User: The target is the universal stress protein UspA from Methanomicrobia: MTVALTGQEGKTLGFLLRGRLTEADYTEVLLPALDAAIDQHEEIRVLLQVKDFEGWTVGGAWEDLTNWPKWRQIERMAVVTDESWDTVMTWMMKVFAGLTDMDLQFFREERLAEAWDWLHRPEA

The starting binder is a nanobody, numbered sequentially along its chain: QVQLQESGGGLVQAGGSLRLSCTTSGLTFSVRTMSWFRQAPGEEREFVGAIRKSGGSTDYADSVKGRFTISRDNAKNTFYLQMNSLKTEDTAVYYCAALVSLEGDEGVSRFYWGQGTQVTVSS

Folding the sequences together gives this model.
Amino acid sequence: MTVALTGQEGKTLGFLLRGRLTEADYTEVLLPALDAAIDQHEEIRVLLQVKDFEGWTVGGAWEDLTNWPKWRQIERMAVVTDESWDTVMTWMMKVFAGLTDMDLQFFREERLAEAWDWLHRPEA
Amino acid sequence: QVQLQESGGGLVQAGGSLRLSCTTSGLTFSVRTMSWFRQAPGEEREFVGAIRKSGGSTDYADSVKGRFTISRDNAKNTFYLQMNSLKTEDTAVYYCAALVSLEGDEGVSRFYWGQGTQVTVSS
């Protein structure tokens, strides 16, 4: 089990991503959950807690993931991880290259509560 | 506040070379990763390459490997994108983007974007 929804409060969703993310993980779990929240709230905020990160499986669905048009409706994303920062950042850059309006911040694992606080702050 | 300024864009013939610069400024901070992106008209912004603080390792998109090189000059707070063997397909606005940690808050990093510089490759 490599992707789990860990909570939702209003337009803010949390996920735990563990290990290597498969095509099924992002096509059957991650994107459908994000899509449902966007249908309900129009714009959303996301926390990704990443543990034991081993990358994403680059397969036939990779272009669908990287070109998913609703990434533009994620206004803030907090990535929480103490491990593999270089690897996680590289993955995030490859996925989110076209998203100039998303406010993306990285937090170490001990800052998890701070990441949630930041996601809940009103717009500046 | 961290600010990024690109420079060095312009018009160049296919097969030519061009070097872009990205200068960082602001209060005390550390650049963890400097990245270059590009966006052609009507296209989504795409990753070009990155250089990391740790070990100075680099990563490049397949479309530019062997032709583009990223480097840094810490004394000038400047990062470079050397573009060789340019093709008309390389025509785009080029952006630098930095993942930055502020001094005293190393547990949080944020992306900052430059304003972009136009590169036009003529045949």
């Amino acid at each position: 089990m490599t992707v789990a929804l860990t909570g939702q409060e209003g337009k803010t969703l949390g996920f735990l991503l563990r290990g290597r993310l498969t095509e099924a993980d992002y096509t059957e779990v991650l994107l459908p959950a994000l899509d449902a929240a966007i249908d309900q709230h129009e714009e959303i905020r996301v926390l990704l807690q990443v543990k034991d990160f081993e990358g994403w499986t680059v397969g036939g669905a990779w272009e669908d993931l990287t070109n998913w048009p609703k990434w533009r409706q994620i206004e803030r994303m907090a990535v929480v991880t103490d491990e593999s920062w270089d690897t996680v950042m590289t993955w995030m850059m490859k996925v989110f290259a076209g998203l100039t309006d998303m406010d993306l911040q990285f937090f170490r694992e001990e800052r998890l509560a701070e990441a949630w606080d930041w996601l809940h702050r009103p717009e500046a | 506040q961290v600010q990024l300024q690109e420079s060095g864009g312009g018009l160049v013939q296919a097969g030519g070379s061009l070097r872009l610069s990205c200068t960082t400024s602001g209060l005390t901070f550390s650049v963890r990763t400097m990245s270059w992106f590009r966006q052609a008209p009507g296209e989504e912004r795409e990753f070009v390459g990155a250089i990391r603080k740790s070990g100075g390792s680099t990563d490049y998109a397949d479309s530019v490997k062997g032709r583009f090189t990223i480097s840094r000059d810490n004394a000038k707070n400047t990062f470079y994108l050397q573009m060789n063997s340019l093709k008309t397909e390389d025509t785009a606005v080029y952006y630098c983007a930095a993942l930055v940690s502020l001094e005293g808050d190393e547990g949080v990093s944020r992306f900052y974007w430059g304003q972009g510089t136009q590169v036009t490759v003529s045949s």

Reply: All structures and outcomes described here come from computational prediction rather than measurement, so real binding may differ.

User: What's the binding outcome of R32L?

Reply: A predicted reduction. The binder's Arg32, in CDR1, lies against the target's Trp85. Leucine removes a possible charge clash with the target's Arg108, yet the variant has no reliable docked position. Arginine's reach or polar tip may matter more than that repulsion. Arg32 stays.

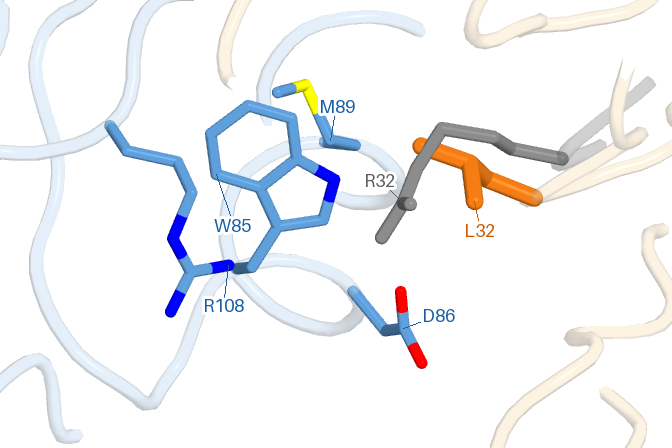
R32L near the target's Trp85, Asp86, Met89 and Arg108, with the old side chain gray, the new one orange and target residues blue. Each close-up shows one of several predicted models, with close polar atoms joined by dashes; the discussion ignores those that don't recur across predictions.

User: Would L102V with S109H make the binder better?

Reply: Probably, yes; predicted binding improves. Both sit in CDR3. Position 102 has no consistent target contact before or after. His109 keeps serine's backbone hydrogen bond with the target's Phe106 and adds a ring against the target's Trp85. That could explain the gain, though neither replacement is tested alone. This variant becomes the current lead.

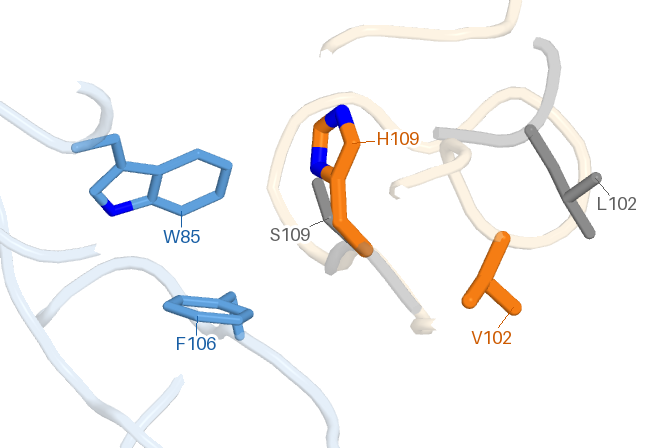
S109H and L102V, with the target's Trp85 and Phe106.

User: Identify the impact of R32L with E106A on binding strength.

Reply: Predicted binding strength decreases sharply, and the model cannot place the binder with confidence. In the current lead, Arg32 touches the target's Trp85 and forms a salt bridge with its Asp86, which leucine cannot do. The binder's Glu106, in CDR3, only grazes Trp85. R32L has already hurt alone, but E106A may contribute. Neither is kept.

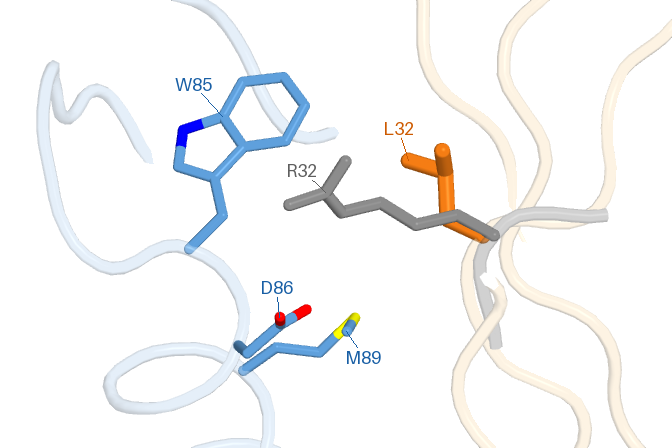
R32L overlaid on the earlier design's pose, with the target's Trp85, Asp86 and Met89.

User: Predict the consequence of V108E for target engagement.

Reply: Probably much weaker engagement, with no dependable pose. The binder's Val108 rests against the target's Phe107, where CDR3 runs alongside a target strand. Valine is hydrophobic and suits strand geometry, whereas a charged glutamate is probably a poor partner for that ring. Val108 stays.

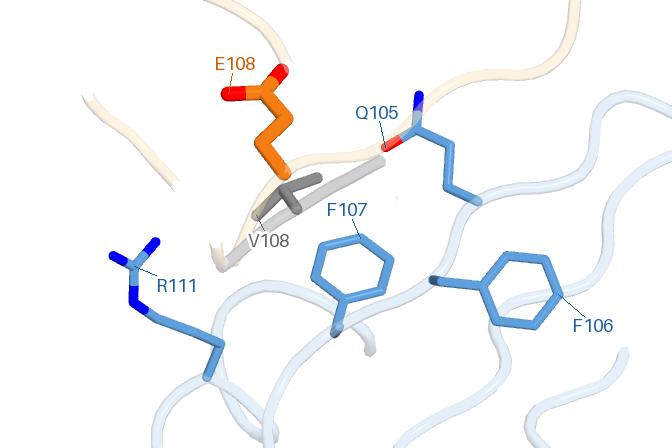
V108E overlaid on the earlier design's pose, with the target's Gln105, Phe106, Phe107 and Arg111.

User: With L99M and G107D, does the binder become less sticky toward the target?

Reply: No, it is predicted to become stickier. In CDR3, Met99 keeps leucine's contacts with the target's Met89 and Phe106 and also reaches its Met93. Asp107 preserves glycine's backbone hydrogen bond with the target's Arg108, while its side chain lies against that arginine and forms a salt bridge with the target's Arg111. Either replacement could help, and both enter the current lead.

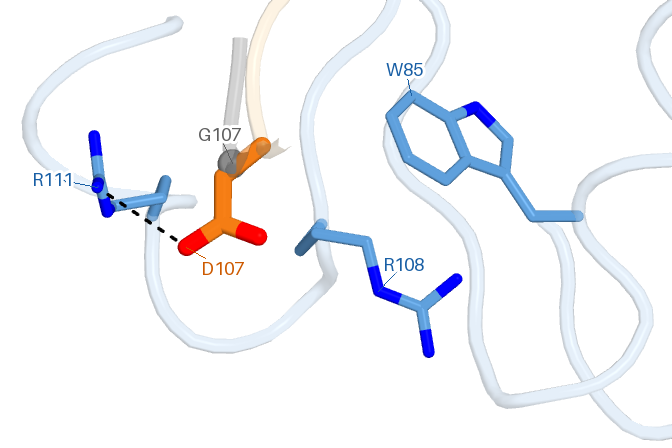
G107D, with the target's Trp85, Arg108 and Arg111.

User: What's the binding outcome of M99F?

Reply: A predicted improvement. Phe99 retains methionine's contacts with the target's Met89, Met93 and Phe106 and extends to its Leu104. The binder's Ser35 also comes against Met93. A broad, rigid ring seems to fill this hydrophobic patch between helix and strand more fully. Phe99 is carried forward.

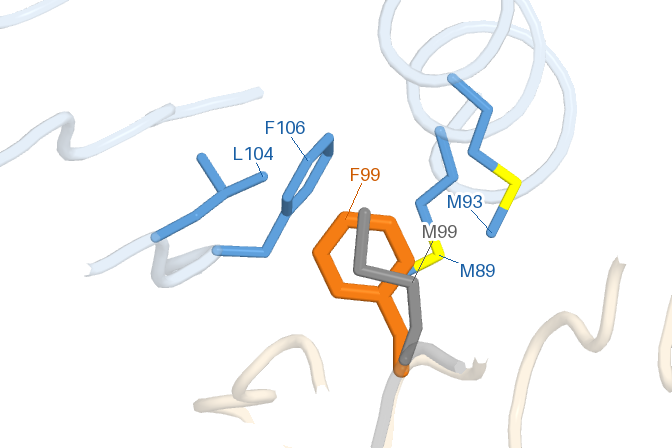
M99F, with the target's Met89, Met93, Leu104 and Phe106.

User: Would R110E make the binder better?

Reply: Probably not; predicted binding is weaker. The binder's Arg110, in CDR3, forms a salt bridge with the target's Asp103 and lies along its Gln105. Glutamate still touches Gln105 and gains a hydrogen bond to it, but that apparently cannot repay the lost charge pairing. Arg110 stays.

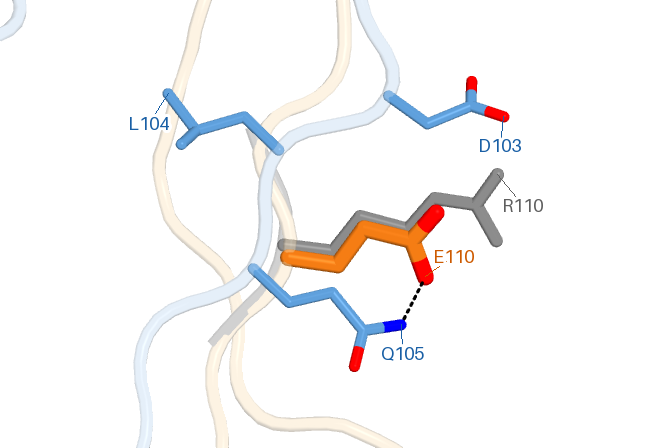
R110E, with the target's Asp103, Leu104 and Gln105.

User: Identify the impact of R110D on binding strength.

Reply: Binding strength is expected to decrease. The shorter acid makes the same trade, hydrogen bonding to the target's Gln105 while giving up the salt bridge to its Asp103. Both results suggest that this position benefits from a positive charge, and the current lead keeps arginine.

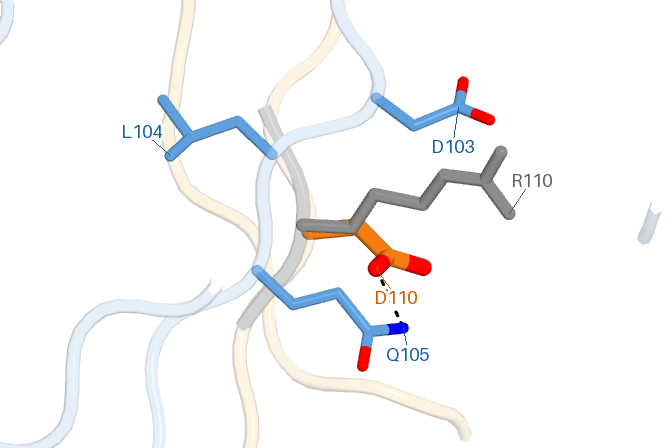
R110D, with the target's Asp103, Leu104 and Gln105.

User: Predict the consequence of D107K for target engagement.

Reply: Probably much weaker engagement. The binder's Asp107 sits against the target's Arg108 and pairs with its Arg111. With lysine, no convincing complex emerges, plausibly because an attraction to this basic loop turns into repulsion. Asp107 stays.

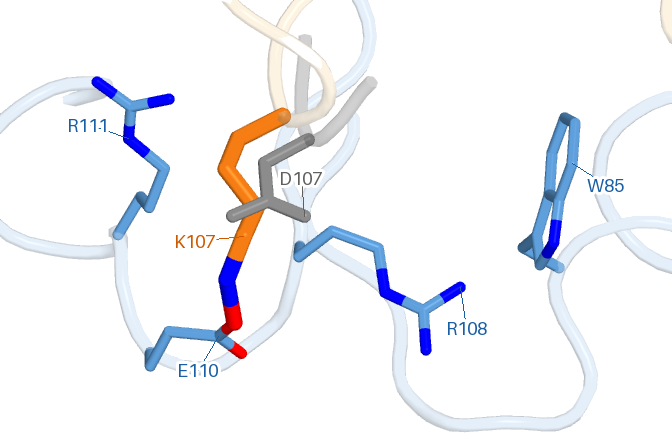
D107K, with the target's Trp85, Arg108, Glu110 and Arg111.

User: With F99M and V108A, does the binder become less sticky?

Reply: Yes, far less sticky in the prediction, and its placement becomes uncertain. The replacements remove the ring that fills the target's hydrophobic patch and shorten the side chain facing its Phe107. Met99 docked well in an earlier lead, which casts suspicion on Ala108 or the combination. Both are dropped.

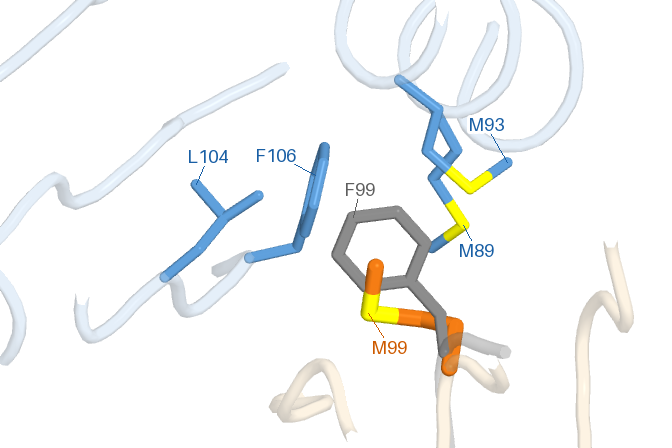
F99M, with the target's Met89, Met93, Leu104 and Phe106.

User: What's the binding outcome of D107S?

Reply: A large predicted reduction. Serine keeps the backbone hydrogen bond to the target's Arg108 and still touches both arginines, but the salt bridge to its Arg111 disappears. Contacts shift elsewhere too: the binder's Thr33 and Phe99 leave the target's Met93, and Phe99 meets its Trp85. The negative charge may help seat the whole binder, and Asp107 stays.

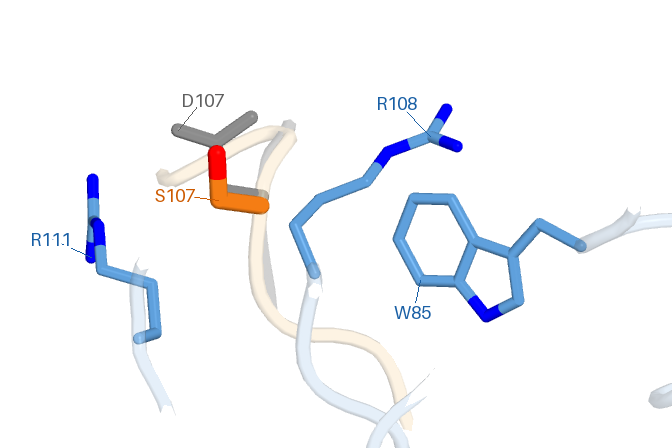
D107S, with the target's Trp85, Arg108 and Arg111.

User: Would D107R make the binder better?

Reply: Probably not; it looks far worse in the prediction, with no trustworthy pose. Arginine replaces the acid that pairs with the target's Arg111. The target's Glu110 is nearby, but as with lysine, the neighbouring arginines seem to dominate. The current lead is unchanged.

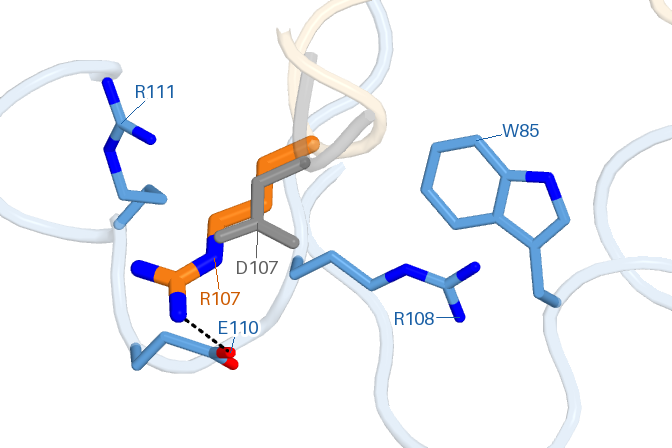
D107R, with the target's Trp85, Arg108, Glu110 and Arg111.

User: Identify the impact of F99L with H109F on binding strength.

Reply: Predicted binding strength decreases. Leu99 keeps the target's Met89 and Phe106 but no longer reaches its Met93 or Leu104. Phe109 retains the backbone hydrogen bond and the Trp85 contact, but loses a contact that histidine makes with Met89 in the current lead. Farther away, salt bridges to the target's Arg72 and Lys94 vanish while another forms with its Asp86. Sparser hydrophobic contact is a plausible cause, though the replacements cannot be separated. Neither is kept.

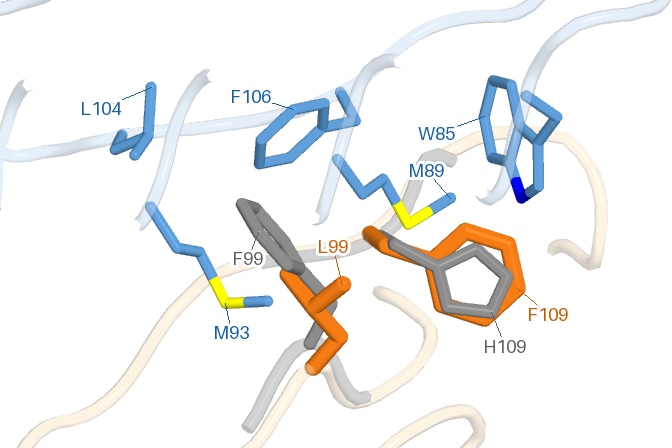
H109F and F99L, with the target's Trp85, Met89, Met93, Leu104 and Phe106.

User: Predict the consequence of F99H with D107S for target engagement.

Reply: Probably much weaker engagement, and the model finds no reliable arrangement. Histidine brings a polar ring to the target's hydrophobic patch, while serine removes the charge paired with its Arg111. D107S alone is already very damaging, so histidine's share is unclear. Both are discarded.

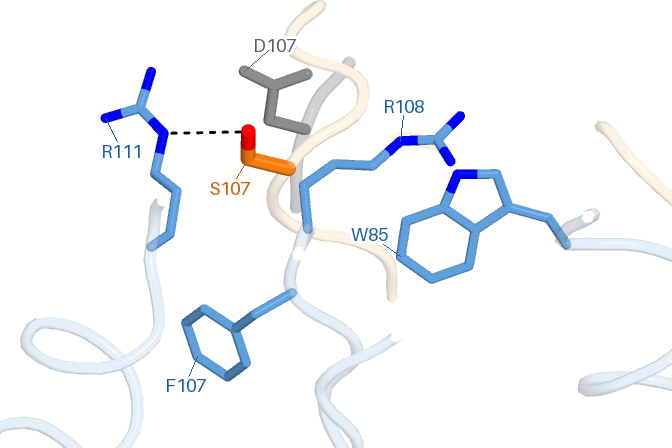
D107S, with the target's Trp85, Phe107, Arg108 and Arg111.

User: With F111L, does the binder become less sticky?

Reply: No, it is expected to become stickier. The binder's Phe111, in CDR3, touches the target's Met93 and Leu104 and makes a backbone hydrogen bond with the latter. Leucine gives up Met93 but keeps both interactions with Leu104, and the binder's framework Arg45 gains a salt bridge to the target's Asp101. The smaller side chain may let the binder settle better, although the local contacts do not explain the gain. Leu111 joins the current lead.

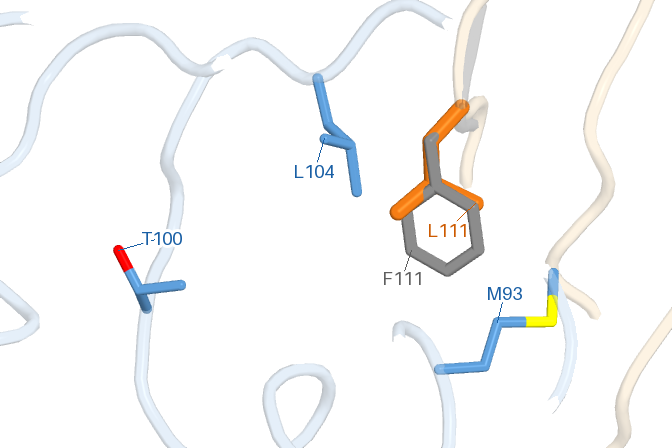
F111L, with the target's Met93, Thr100 and Leu104.

User: What's the binding outcome of D59W with D107T?

Reply: A large predicted reduction. In CDR2, Trp59 exchanges a salt bridge with the target's Lys94 for contact with its Thr90. Thr107 keeps the backbone bond to the target's Arg108 but offers its Arg111 a hydrogen bond in place of a salt bridge. The binder's Arg45 also parts from the target's Asp101. Lost charge pairing probably matters, though neither replacement can be singled out. Both aspartates stay.

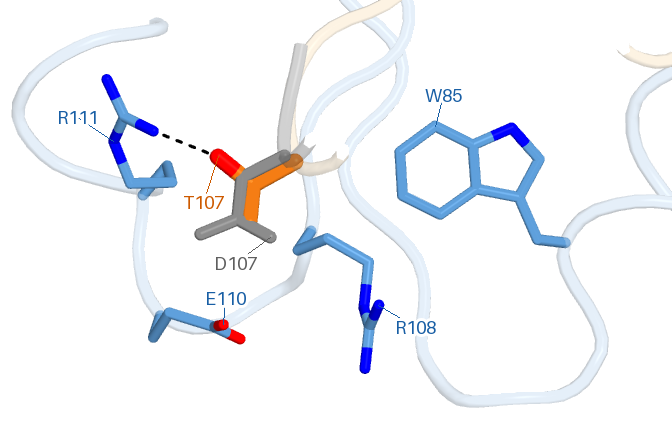
D107T, with the target's Trp85, Arg108, Glu110 and Arg111.

User: Would E106S make the binder better?

Reply: Probably not; predicted binding looks about the same. Glutamate and serine both merely brush the target's Trp85, so this binder side chain seems to contribute little. The current lead keeps Glu106.

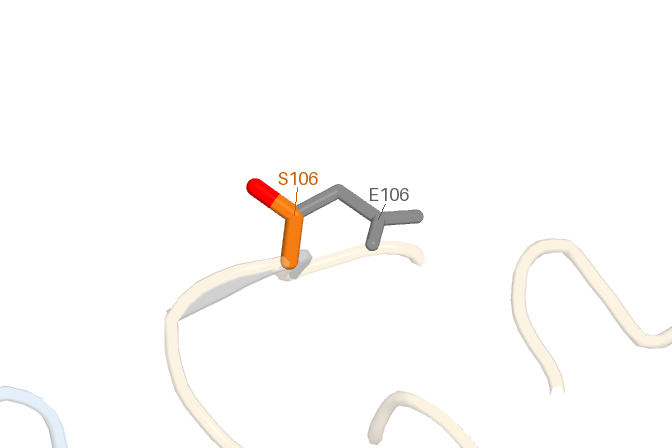
E106S, with no target residue close enough to be drawn.

User: Identify the impact of R52N on binding strength.

Reply: Predicted binding strength increases. The binder's Arg52, in CDR2, touches the target's Asp86 and Thr90 and hydrogen bonds to the latter. Asparagine keeps only the Asp86 contact, but the binder's Thr33 gains a hydrogen bond to Asp86, and its Asp59 now lies against the target's Lys94. A shorter side chain may allow these neighbours a closer fit to the helix. Asn52 is carried forward.

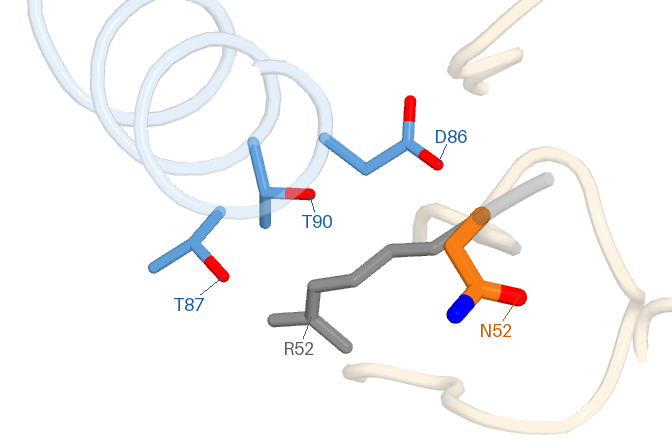
R52N, with the target's Asp86, Thr87 and Thr90.

User: Which design comes out best overall?

Reply: The one carrying R52N, L99F, L102V, G107D, S109H and F111L. It has a confidently modelled interface and is predicted to bind far better than the starting nanobody.

Its sequence is: QVQLQESGGGLVQAGGSLRLSCTTSGLTFSVRTMSWFRQAPGEEREFVGAINKSGGSTDYADSVKGRFTISRDNAKNTFYLQMNSLKTEDTAVYYCAAFVSVEGDEDVHRLYWGQGTQVTVSS

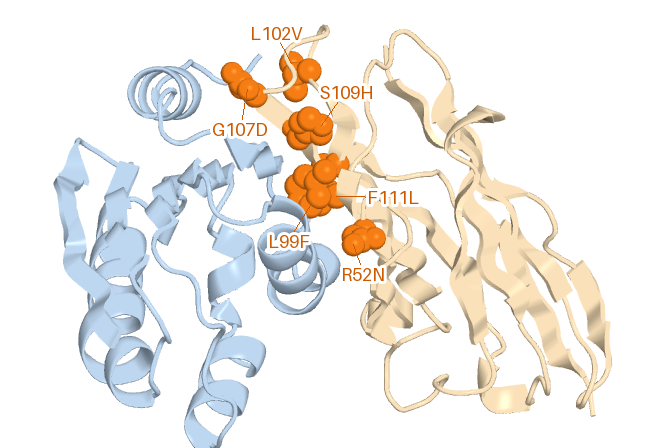
The whole final complex, with the target pale blue, the binder pale orange and side chains that differ from the start shown as orange spheres.

User: What does this target want from a binder?

Reply: The predictions favor a CDR3 that pairs backbone to backbone with the target's Leu104, Phe106 and Arg108, with side chains matched to each neighbour. At binder position 99, they favor phenylalanine for the hydrophobic patch of Met89, Met93, Leu104 and Phe106. Position 107 does best with aspartate facing the target's Arg108 and Arg111, and position 110 with arginine facing its Asp103. Valine suits position 108, against the target's Phe107. Histidine at 109 fits against Trp85 and Met89, although its benefit is never isolated.

Outside CDR3, the preferred binder keeps Arg32 beside the target's Trp85 and Asp86, Asp59 paired with its Lys94, and framework Phe37 against its Met93 and Ala97. Larger is not always better: leucine is favored over phenylalanine at binder position 111, and asparagine over arginine at 52.

The predictions argue against a positive charge at binder position 107 or a return to a neutral residue there, acids at 108 or 110, and leucine at 32.